A minibinder against a mannose-6-phosphate isomerase type II C-terminal domain protein

The target, a mannose-6-phosphate isomerase type II C-terminal domain-containing protein from Candidatus Doudnabacteria, is represented by this sequence: MGSMGGEPIIQSKPWGGEVWVVVQEKYAMKHIVVEASKRFSLQKHTKKEETWYIVSGSPIIVLGEKKFQAKKGDVIHVSPGTAHRMEAGSSDVEFFEVSTGFDDLWDITRLEDDYGR

The starting design is a helical minibinder of 78 residues: QTEEAEKEFGKTPANFELTMAIFAYNLSLEEFQKKAKEAKQRALNKARKLGSPEEVKEAEKAMDIVIKYVEEIARRRQ

Predicted starting complex, target first:
Amino acid sequence: MGSMGGEPIIQSKPWGGEVWVVVQEKYAMKHIVVEASKRFSLQKHTKKEETWYIVSGSPIIVLGEKKFQAKKGDVIHVSPGTAHRMEAGSSDVEFFEVSTGFDDLWDITRLEDDYGR
Amino acid sequence: QTEEAEKEFGKTPANFELTMAIFAYNLSLEEFQKKAKEAKQRALNKARKLGSPEEVKEAEKAMDIVIKYVEEIARRRQ
């Protein structure tokens, strides 16, 4: 069980933070902030599929071999196995992530990490 | 993209959750409450066709958690 009795879980990260709004066996919803001038690790998942809804900011998105700027209102899909990263730029980025397909919370491979993890 | 979200709500848990977030950032609190209630009912009706009573109960709990969470966003924007 990801959620402790259904209450949101708050995780601080060196690049910002995330609130785990709902974590169920088959899917999870998170509310995430990437702080200005920061980025989370370039990473991939073997089974986890993600969809992002950008609610503020103008991040640079790395998605496989693509690199592009996103904006408020964009919906971005991340297939399993696809390397991905969000770089905030001059302002904080706020977005929602809904993920499916995972069988545990440790399905992550970090390919590049500003924080040496 | 509120219209596309409404057409796709209730098909999967992922689509419901994003729809609620989209509603919270684009609708007034009153509009959010009305549309979220309608979206939840449609999702439950579909879930009853596909799942056990236990699965439907768990889906409803998760939907209520999502709605409660993003409703605060709509409230703060008032």
């Amino acid at each position: 069980m990801g959620s402790m009795g259904g209450e949101p879980i708050i995780q601080s990260k060196p690049w910002g933070g995330e609130v785990w709004v709902v974590v169920q066996e088959k899917y999870a919803m998170k509310h995430i902030v990437v702080e200005a001038s920061k980025r989370f690790s370039l990473q991939k998942h073997t089974k986890k599929e993600e969809t992002w809804y950008i609610v503020s900011g103008s991040p640079i998105i790395v998605l496989g071999e693509k690199k592009f700027q996103a904006k408020k209102g964009d919906v971005i899909h991340v297939s399993p196995g696809t390397a991905h990263r969000m770089e905030a730029g001059s302002s904080d980025v706020e977005f929602f992530e809904v993920s499916t397909g995972f069988d545990d919370l440790w399905d992550i491979t970090r390919l590049e990490d500003d924080y040496g993890r | 993209q509120t219209e596309e979200a409404e057409k796709e709500f209730g098909k999967t848990p992922a689509n419901f959750e994003l729809t609620m977030a989209i509603f919270a950032y684009n609708l007034s609190l009153e509009e959010f409450q009305k549309k979220a209630k309608e979206a939840k009912q449609r999702a439950l009706n579909k879930a009853r066709k596909l799942g056990s009573p236990e699965e439907v109960k768990e889906a409803e709990k998760a939907m209520d958690i999502v709605i409660k969470y993003v409703e605060e966003i709509a409230r703060r924007r008032q």

The site is a largely hydrophobic face formed by the target's strands. The binder's first helix lies across target Y27, M29, T51, Y53, V55 and V98, its third helix covers target V19, V21, V22 and H31, and both meet target F96. All structures and changes in binding described here are computed, and none has been measured.

The first trial is E17D, in the first helix, and the variant is predicted to neither gain nor lose affinity. The shorter aspartate keeps the negative charge, the hydrogen bond to target Y27 and the packing against target Y27 and M29. The starting design stands.

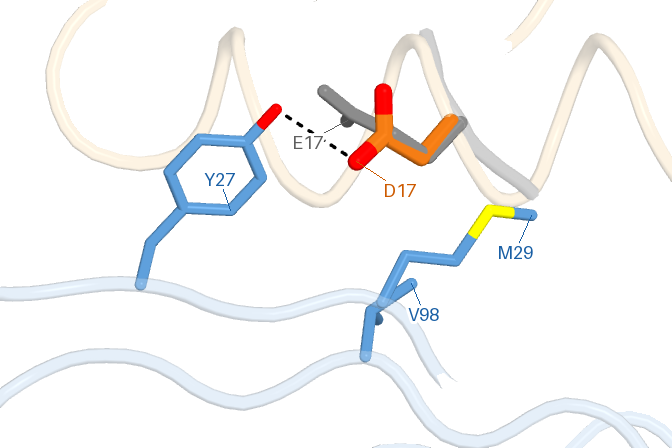
Binder replacement E17D, with the old side chain in gray, the new one in orange, and target Y27, M29 and V98 in blue. Here and below, any dashes link polar atoms that lie close in one sampled model; the description keeps to bonds found in a majority of the models.

In comparison to the starting design, the binder carrying V70S shows a predicted loss of affinity. Valine reaches from the third helix to target F96, whereas serine makes no lasting contact. A small polar group is probably a poor cover for an aromatic ring, and valine stays.

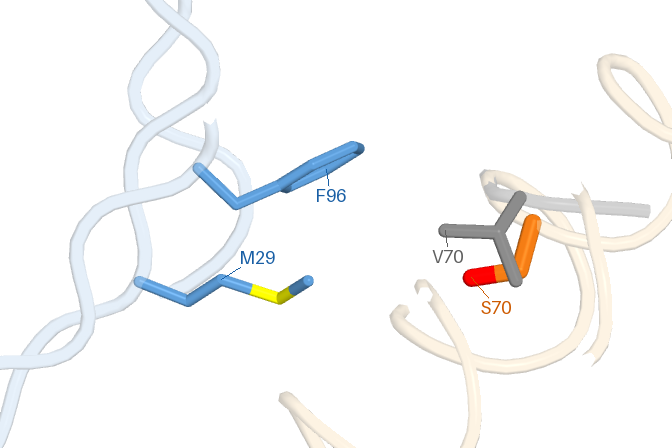
Binder replacement V70S beside target M29 and F96.

The pair E17Q/E58Q is expected to make the binder stick more tightly, and it gives the best design so far. Binder residue 17 gives up its contact with target Y27, hydrogen bond included, and rests against target M29 and V98. Binder residue 58, in the third helix, has no persistent contact before or after. Both replacements turn an acid into a neutral amide, so shedding negative charge may be what helps, but their contributions cannot be separated.

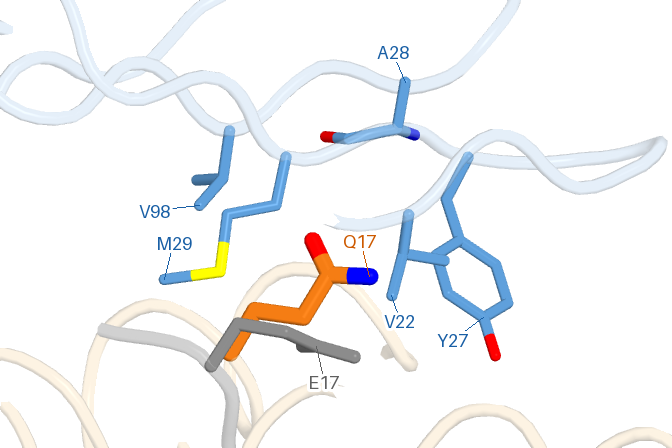
Binder replacement E17Q among target V22, Y27, A28, M29 and V98.

The model suggests that E6S leaves affinity where it was. Neither glutamate nor serine engages the target from this point early in the first helix, and the variant is set aside.

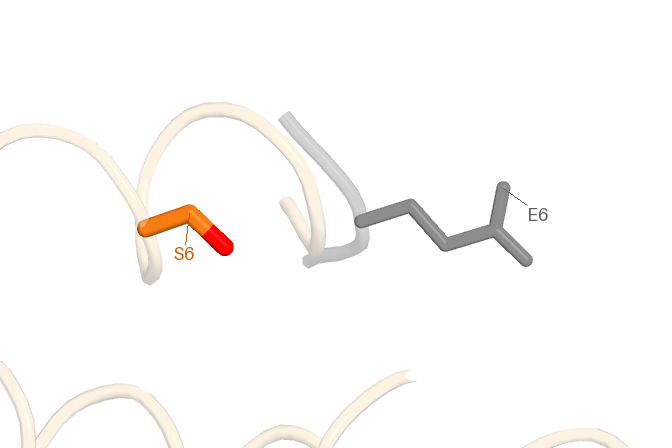
Binder replacement E6S, with the old binder laid onto the new pose and no target residue near enough to draw.

The L18F variant is predicted to bind far worse and is dropped. Leucine, in the first helix, sits against target Y53 and V98. Phenylalanine keeps these partners and adds target T51, W52 and F96, while binder A62 parts from target Y27. The rigid ring may disturb how the helices sit, though the contacts alone do not explain so large a loss.

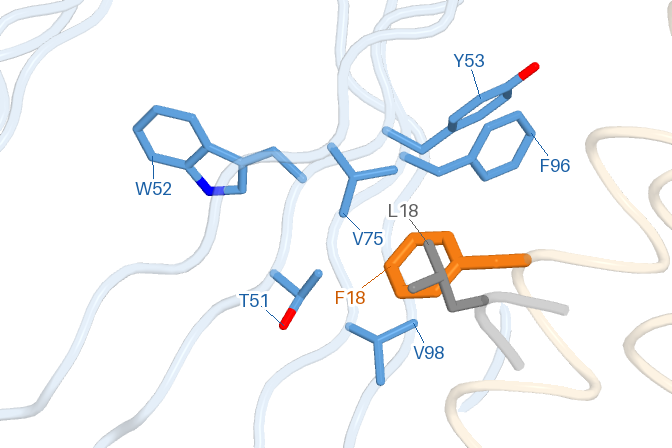
Binder replacement L18F among target T51, W52, Y53, V75, F96 and V98.

Compared with the best design so far, the binder carrying E6S/Y25I shows a computed gain in affinity, and both replacements are carried forward. Binder residue 6 still has no regular partner. At position 25 of the first helix, tyrosine touches target Y53, V55 and F96 and forms a hydrogen bond to target E94, while isoleucine keeps only Y53 and V55. Since E6S alone makes no difference, Y25I is the likely cause. A compact aliphatic group may fit this patch well enough to outweigh the lost hydrogen bond.

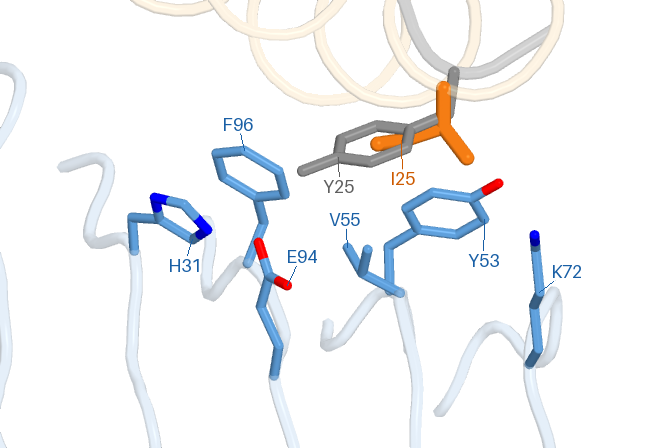
Binder replacement Y25I with nearby target residues, including Y53, V55, E94 and F96.

Together, A14F/A21Y make the modelled binder stick far less tightly, and they are discarded. In the first helix, A14 only grazes target Y27, V98 and T100, and A21 lies against target F96. Neither new ring finds a stable contact. The binder shifts, separating its Q17 from target M29 and its I25 from target V55, and new salt bridges to target E49 and E94 do not make up the loss. One or both rings probably lack room in the original arrangement.

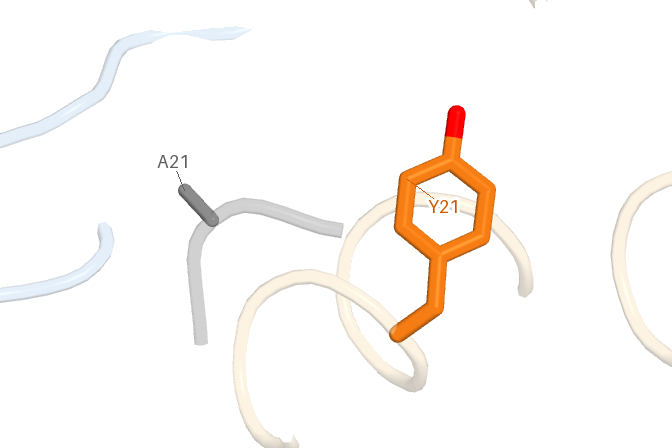
Binder replacement A21Y, with the old binder laid onto the new pose and no target residue near enough to draw.

The calculation suggests that P13V leaves affinity higher than before, so it joins the best design so far. Both side chains lean on target Y27, and the differences appear nearby. Binder Q1 and S6 gain hydrogen bonds to target K26, and binder Q17 leaves target V98 and forms a hydrogen bond to the backbone of target A28. Proline constrains the backbone and lacks an amide hydrogen, so replacing it may let the first helix settle more favorably.

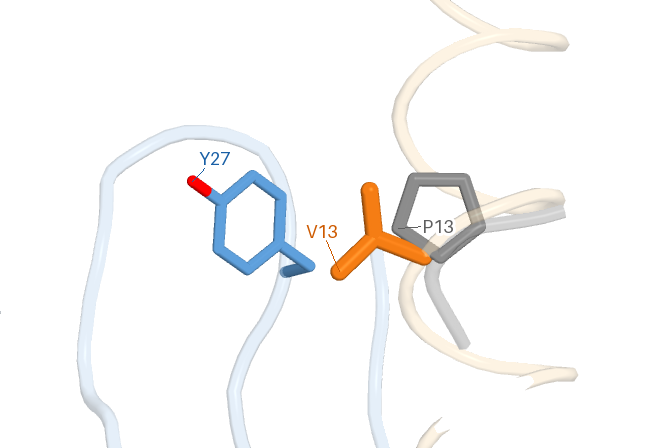
Binder replacement P13V against target Y27.

The E55D/A62M variant, altered in the third helix, brings no predicted gain or loss and is not kept. Aspartate preserves the salt bridge to target K26, and methionine adds target Q24 to alanine's partners, V22 and Y27. Binder Q58 gains a hydrogen bond to target Q24, but binder Q1 loses its bond to target K26 and binder I65 leaves target V21. These changes may cancel.

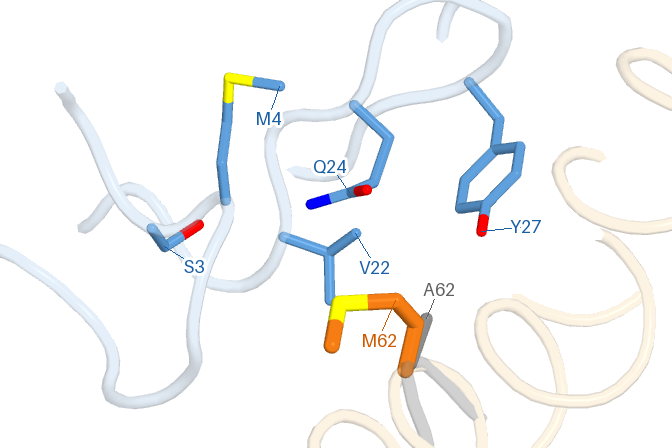
Binder replacement A62M near target S3, M4, V22, Q24 and Y27.

Against the best design so far, the binder carrying A21T shows no change in computed affinity. Threonine keeps alanine's contact with target F96 and also reaches target Y53. There seems to be room for a slightly larger residue but no reward for it, and alanine remains.

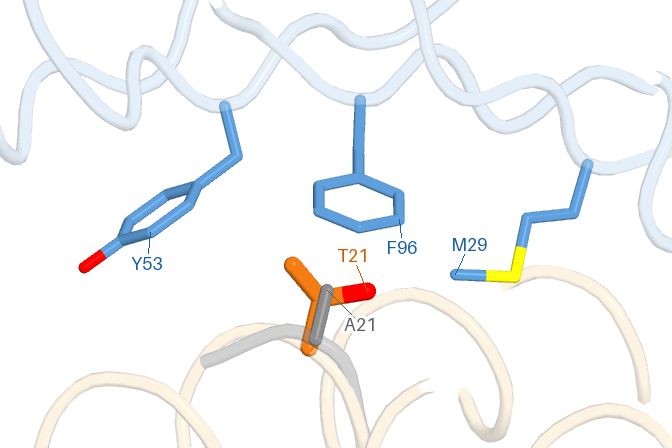
Binder replacement A21T beside target M29, Y53 and F96.

With S6M, the binder is expected to stick just as before. Methionine lies against target K26 where serine makes a hydrogen bond, and the bond from binder Q1 to that lysine also disappears. These particular bonds therefore appear replaceable, although serine is retained.

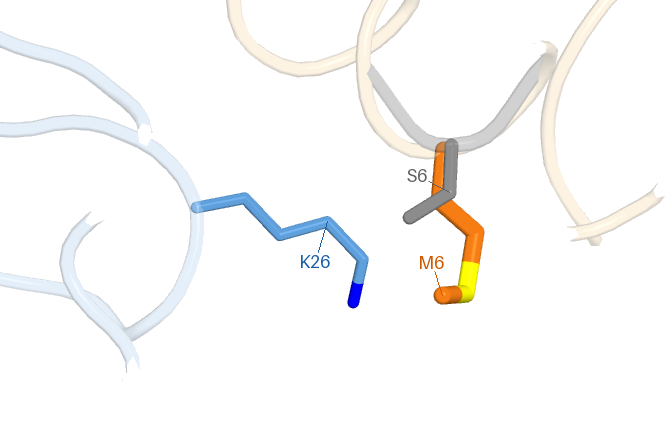
Binder replacement S6M next to target K26.

The model puts the affinity of A21Y/V70L far lower than before, and the pair is rejected. Leucine touches target F96 as valine does. Tyrosine extends beyond F96 to target Y53, E97 and V98, with a hydrogen bond to the E97 backbone, but binder L18 loses target V98 and binder Q17 loses its bond to target A28. Both variants containing A21Y fare badly, which suggests crowding at that position, though the replacement is not tested alone.

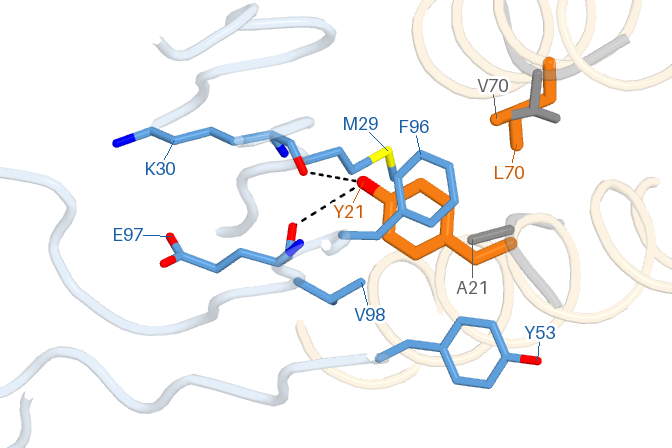
Binder replacements A21Y/V70L among target M29, K30, Y53, F96, E97 and V98.

The L18F/A62L variant is predicted to bind about as well as the best design so far, which stays in place. Phenylalanine keeps target T51 and V98 and adds W52, Y53 and V75. Leucine at binder position 62 adds target Q24, while binder I65 loses target V21 and V22. The phenylalanine that was so costly earlier is tolerated here, where it does not touch target F96. Either A62L or the replacements adopted in between could account for the difference.

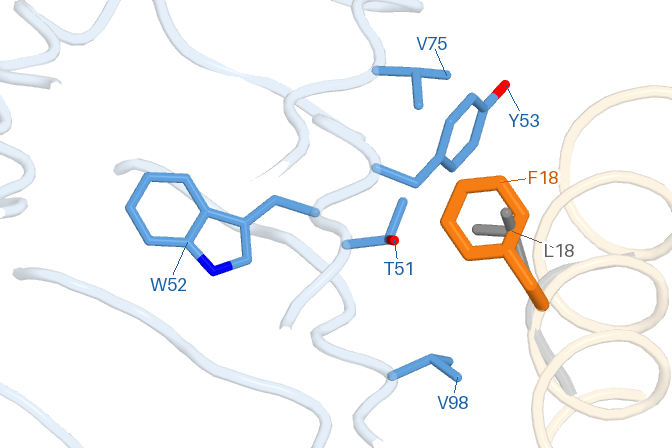
Binder replacement L18F among target T51, W52, Y53, V75 and V98.

Relative to the best design so far, the binder carrying I25L shows no predicted change in affinity. Leucine holds target Y53 and V55 and also reaches F96, while binder I73 moves from target F96 to H31. Either aliphatic isomer seems to suit the patch, and isoleucine stays.

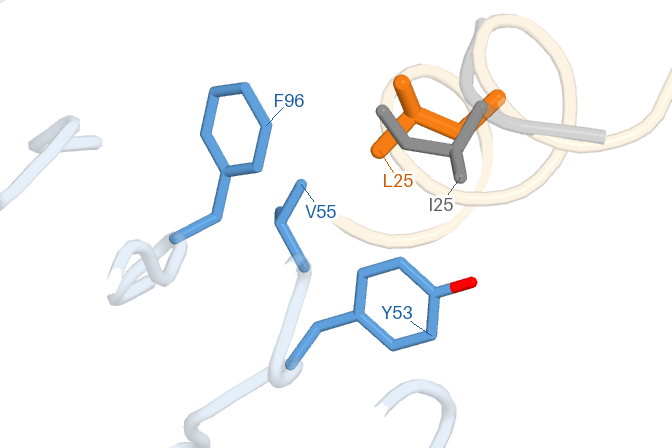
Binder replacement I25L against target Y53, V55 and F96.

Put simply, Q58V leaves the modelled binder sticking as it did. Glutamine by now touches M4 in a target loop, whereas valine only brushes target Q24 and Y27. The loop contact appears to matter little, and the replacement is not adopted.

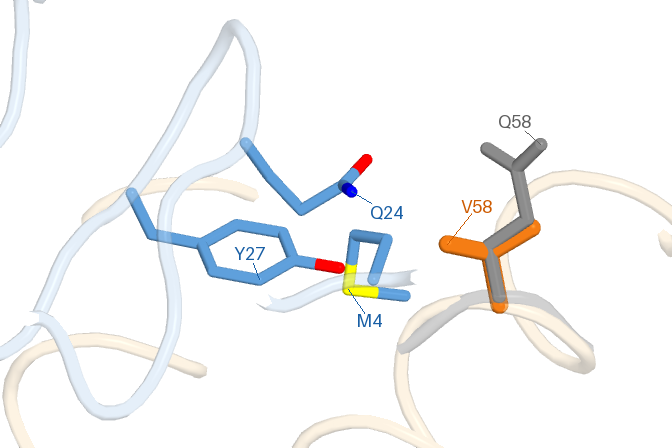
Binder replacement Q58V near target M4, Q24 and Y27.

The model suggests that Q17M also leaves affinity unchanged. Methionine cannot keep the hydrogen bond to the backbone of target A28, but it spreads over target V22, Y27, A28, M29 and V98. Broader packing may compensate for the lost bond. Glutamine is kept.

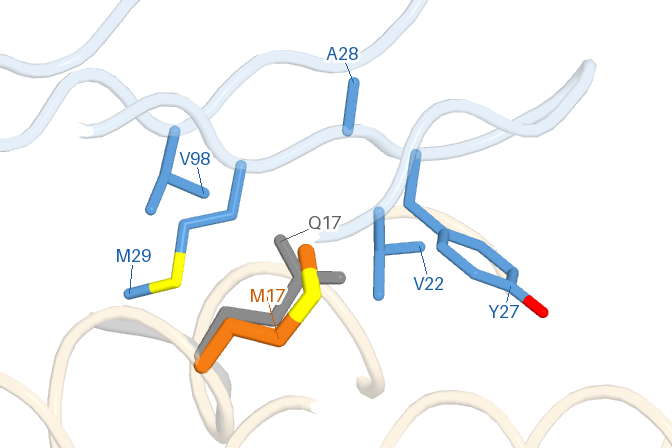
Binder replacement Q17M among target V22, Y27, A28, M29 and V98.

The A14M/Y69H variant yields neither gain nor loss in predicted binding and is set aside. Methionine settles against target V98, S99 and T100, which alanine scarcely reaches. In the third helix, histidine keeps tyrosine's hydrogen bond to target H31 and its contact with target V21, but gives up target P8 and V19. A gain at one position may offset a loss at the other, or both may be neutral.

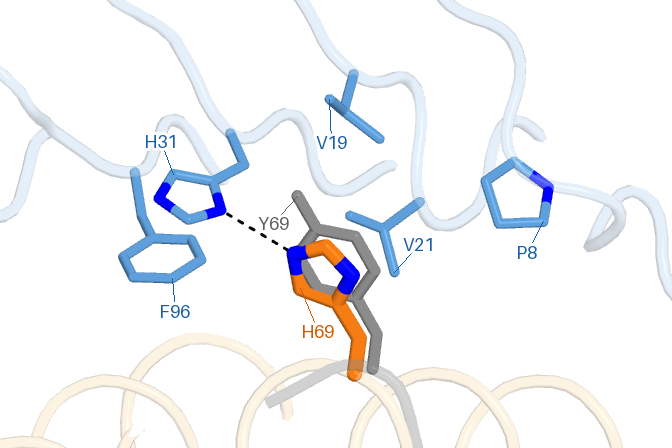
Binder replacement Y69H among target P8, V19, V21, H31 and F96.

In comparison to the best design so far, the binder carrying Q17S shows about the same computed affinity and is not taken forward. Serine loses the bond to the backbone of target A28 but still touches target M29. With glutamine, methionine and serine performing alike, neither that bond nor side-chain length seems decisive here.

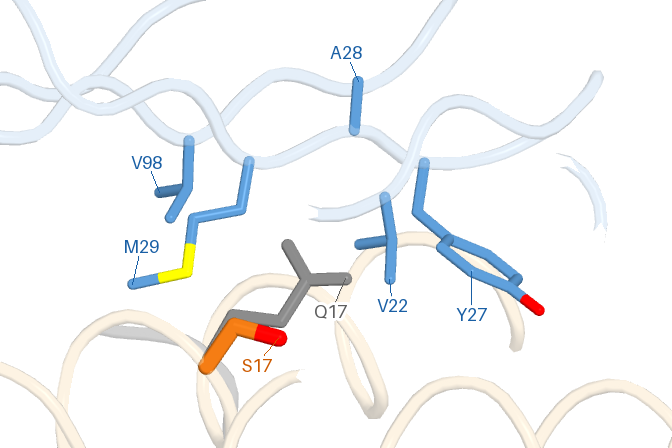
Binder replacement Q17S among target V22, Y27, A28, M29 and V98.

The best design overall carries E6S/P13V/E17Q/Y25I/E58Q. It is predicted to bind far better than the starting design, through an interface that is modelled with confidence. Its sequence is: QTEEASKEFGKTVANFQLTMAIFAINLSLEEFQKKAKEAKQRALNKARKLGSPEEVKQAEKAMDIVIKYVEEIARRRQ

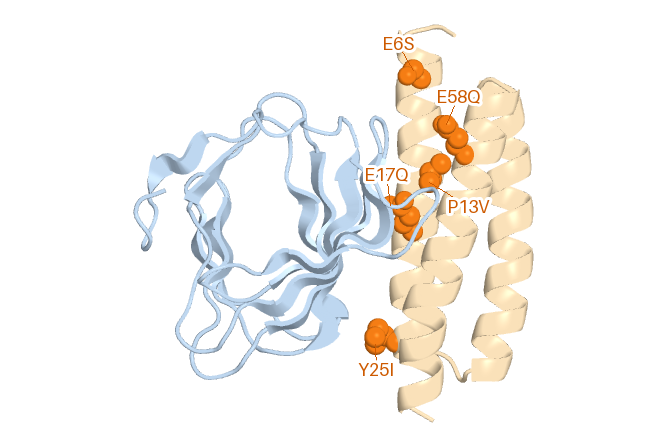
The final complex, with the target in pale blue, the binder in pale orange, and side chains that differ from the start as orange spheres.

The predictions favor a binder that covers the target's strands with hydrophobic side chains of modest size. Binder A21, V70 and I73 surround target F96, binder L18 meets target T51 and V98, and binder I22 and I25 cover target Y53, which also forms a hydrogen bond with binder N26. Isoleucine or leucine appears preferable to tyrosine at binder position 25. Along the third helix, A62, I65 and V66 gather around target V22, and Y69 forms a hydrogen bond to target H31, as histidine also can.

Near target Y27 and M29, the predictions favor valine over proline at binder position 13 and accept several uncharged side chains at 17, with the acids at binder positions 17 and 58 removed together. They argue against serine at binder position 70 and against combinations that put tyrosine at 21, and they make phenylalanine at 18 a risk that depends on the rest of the design. On this surface, a side chain that touches more of the target does not necessarily improve predicted binding.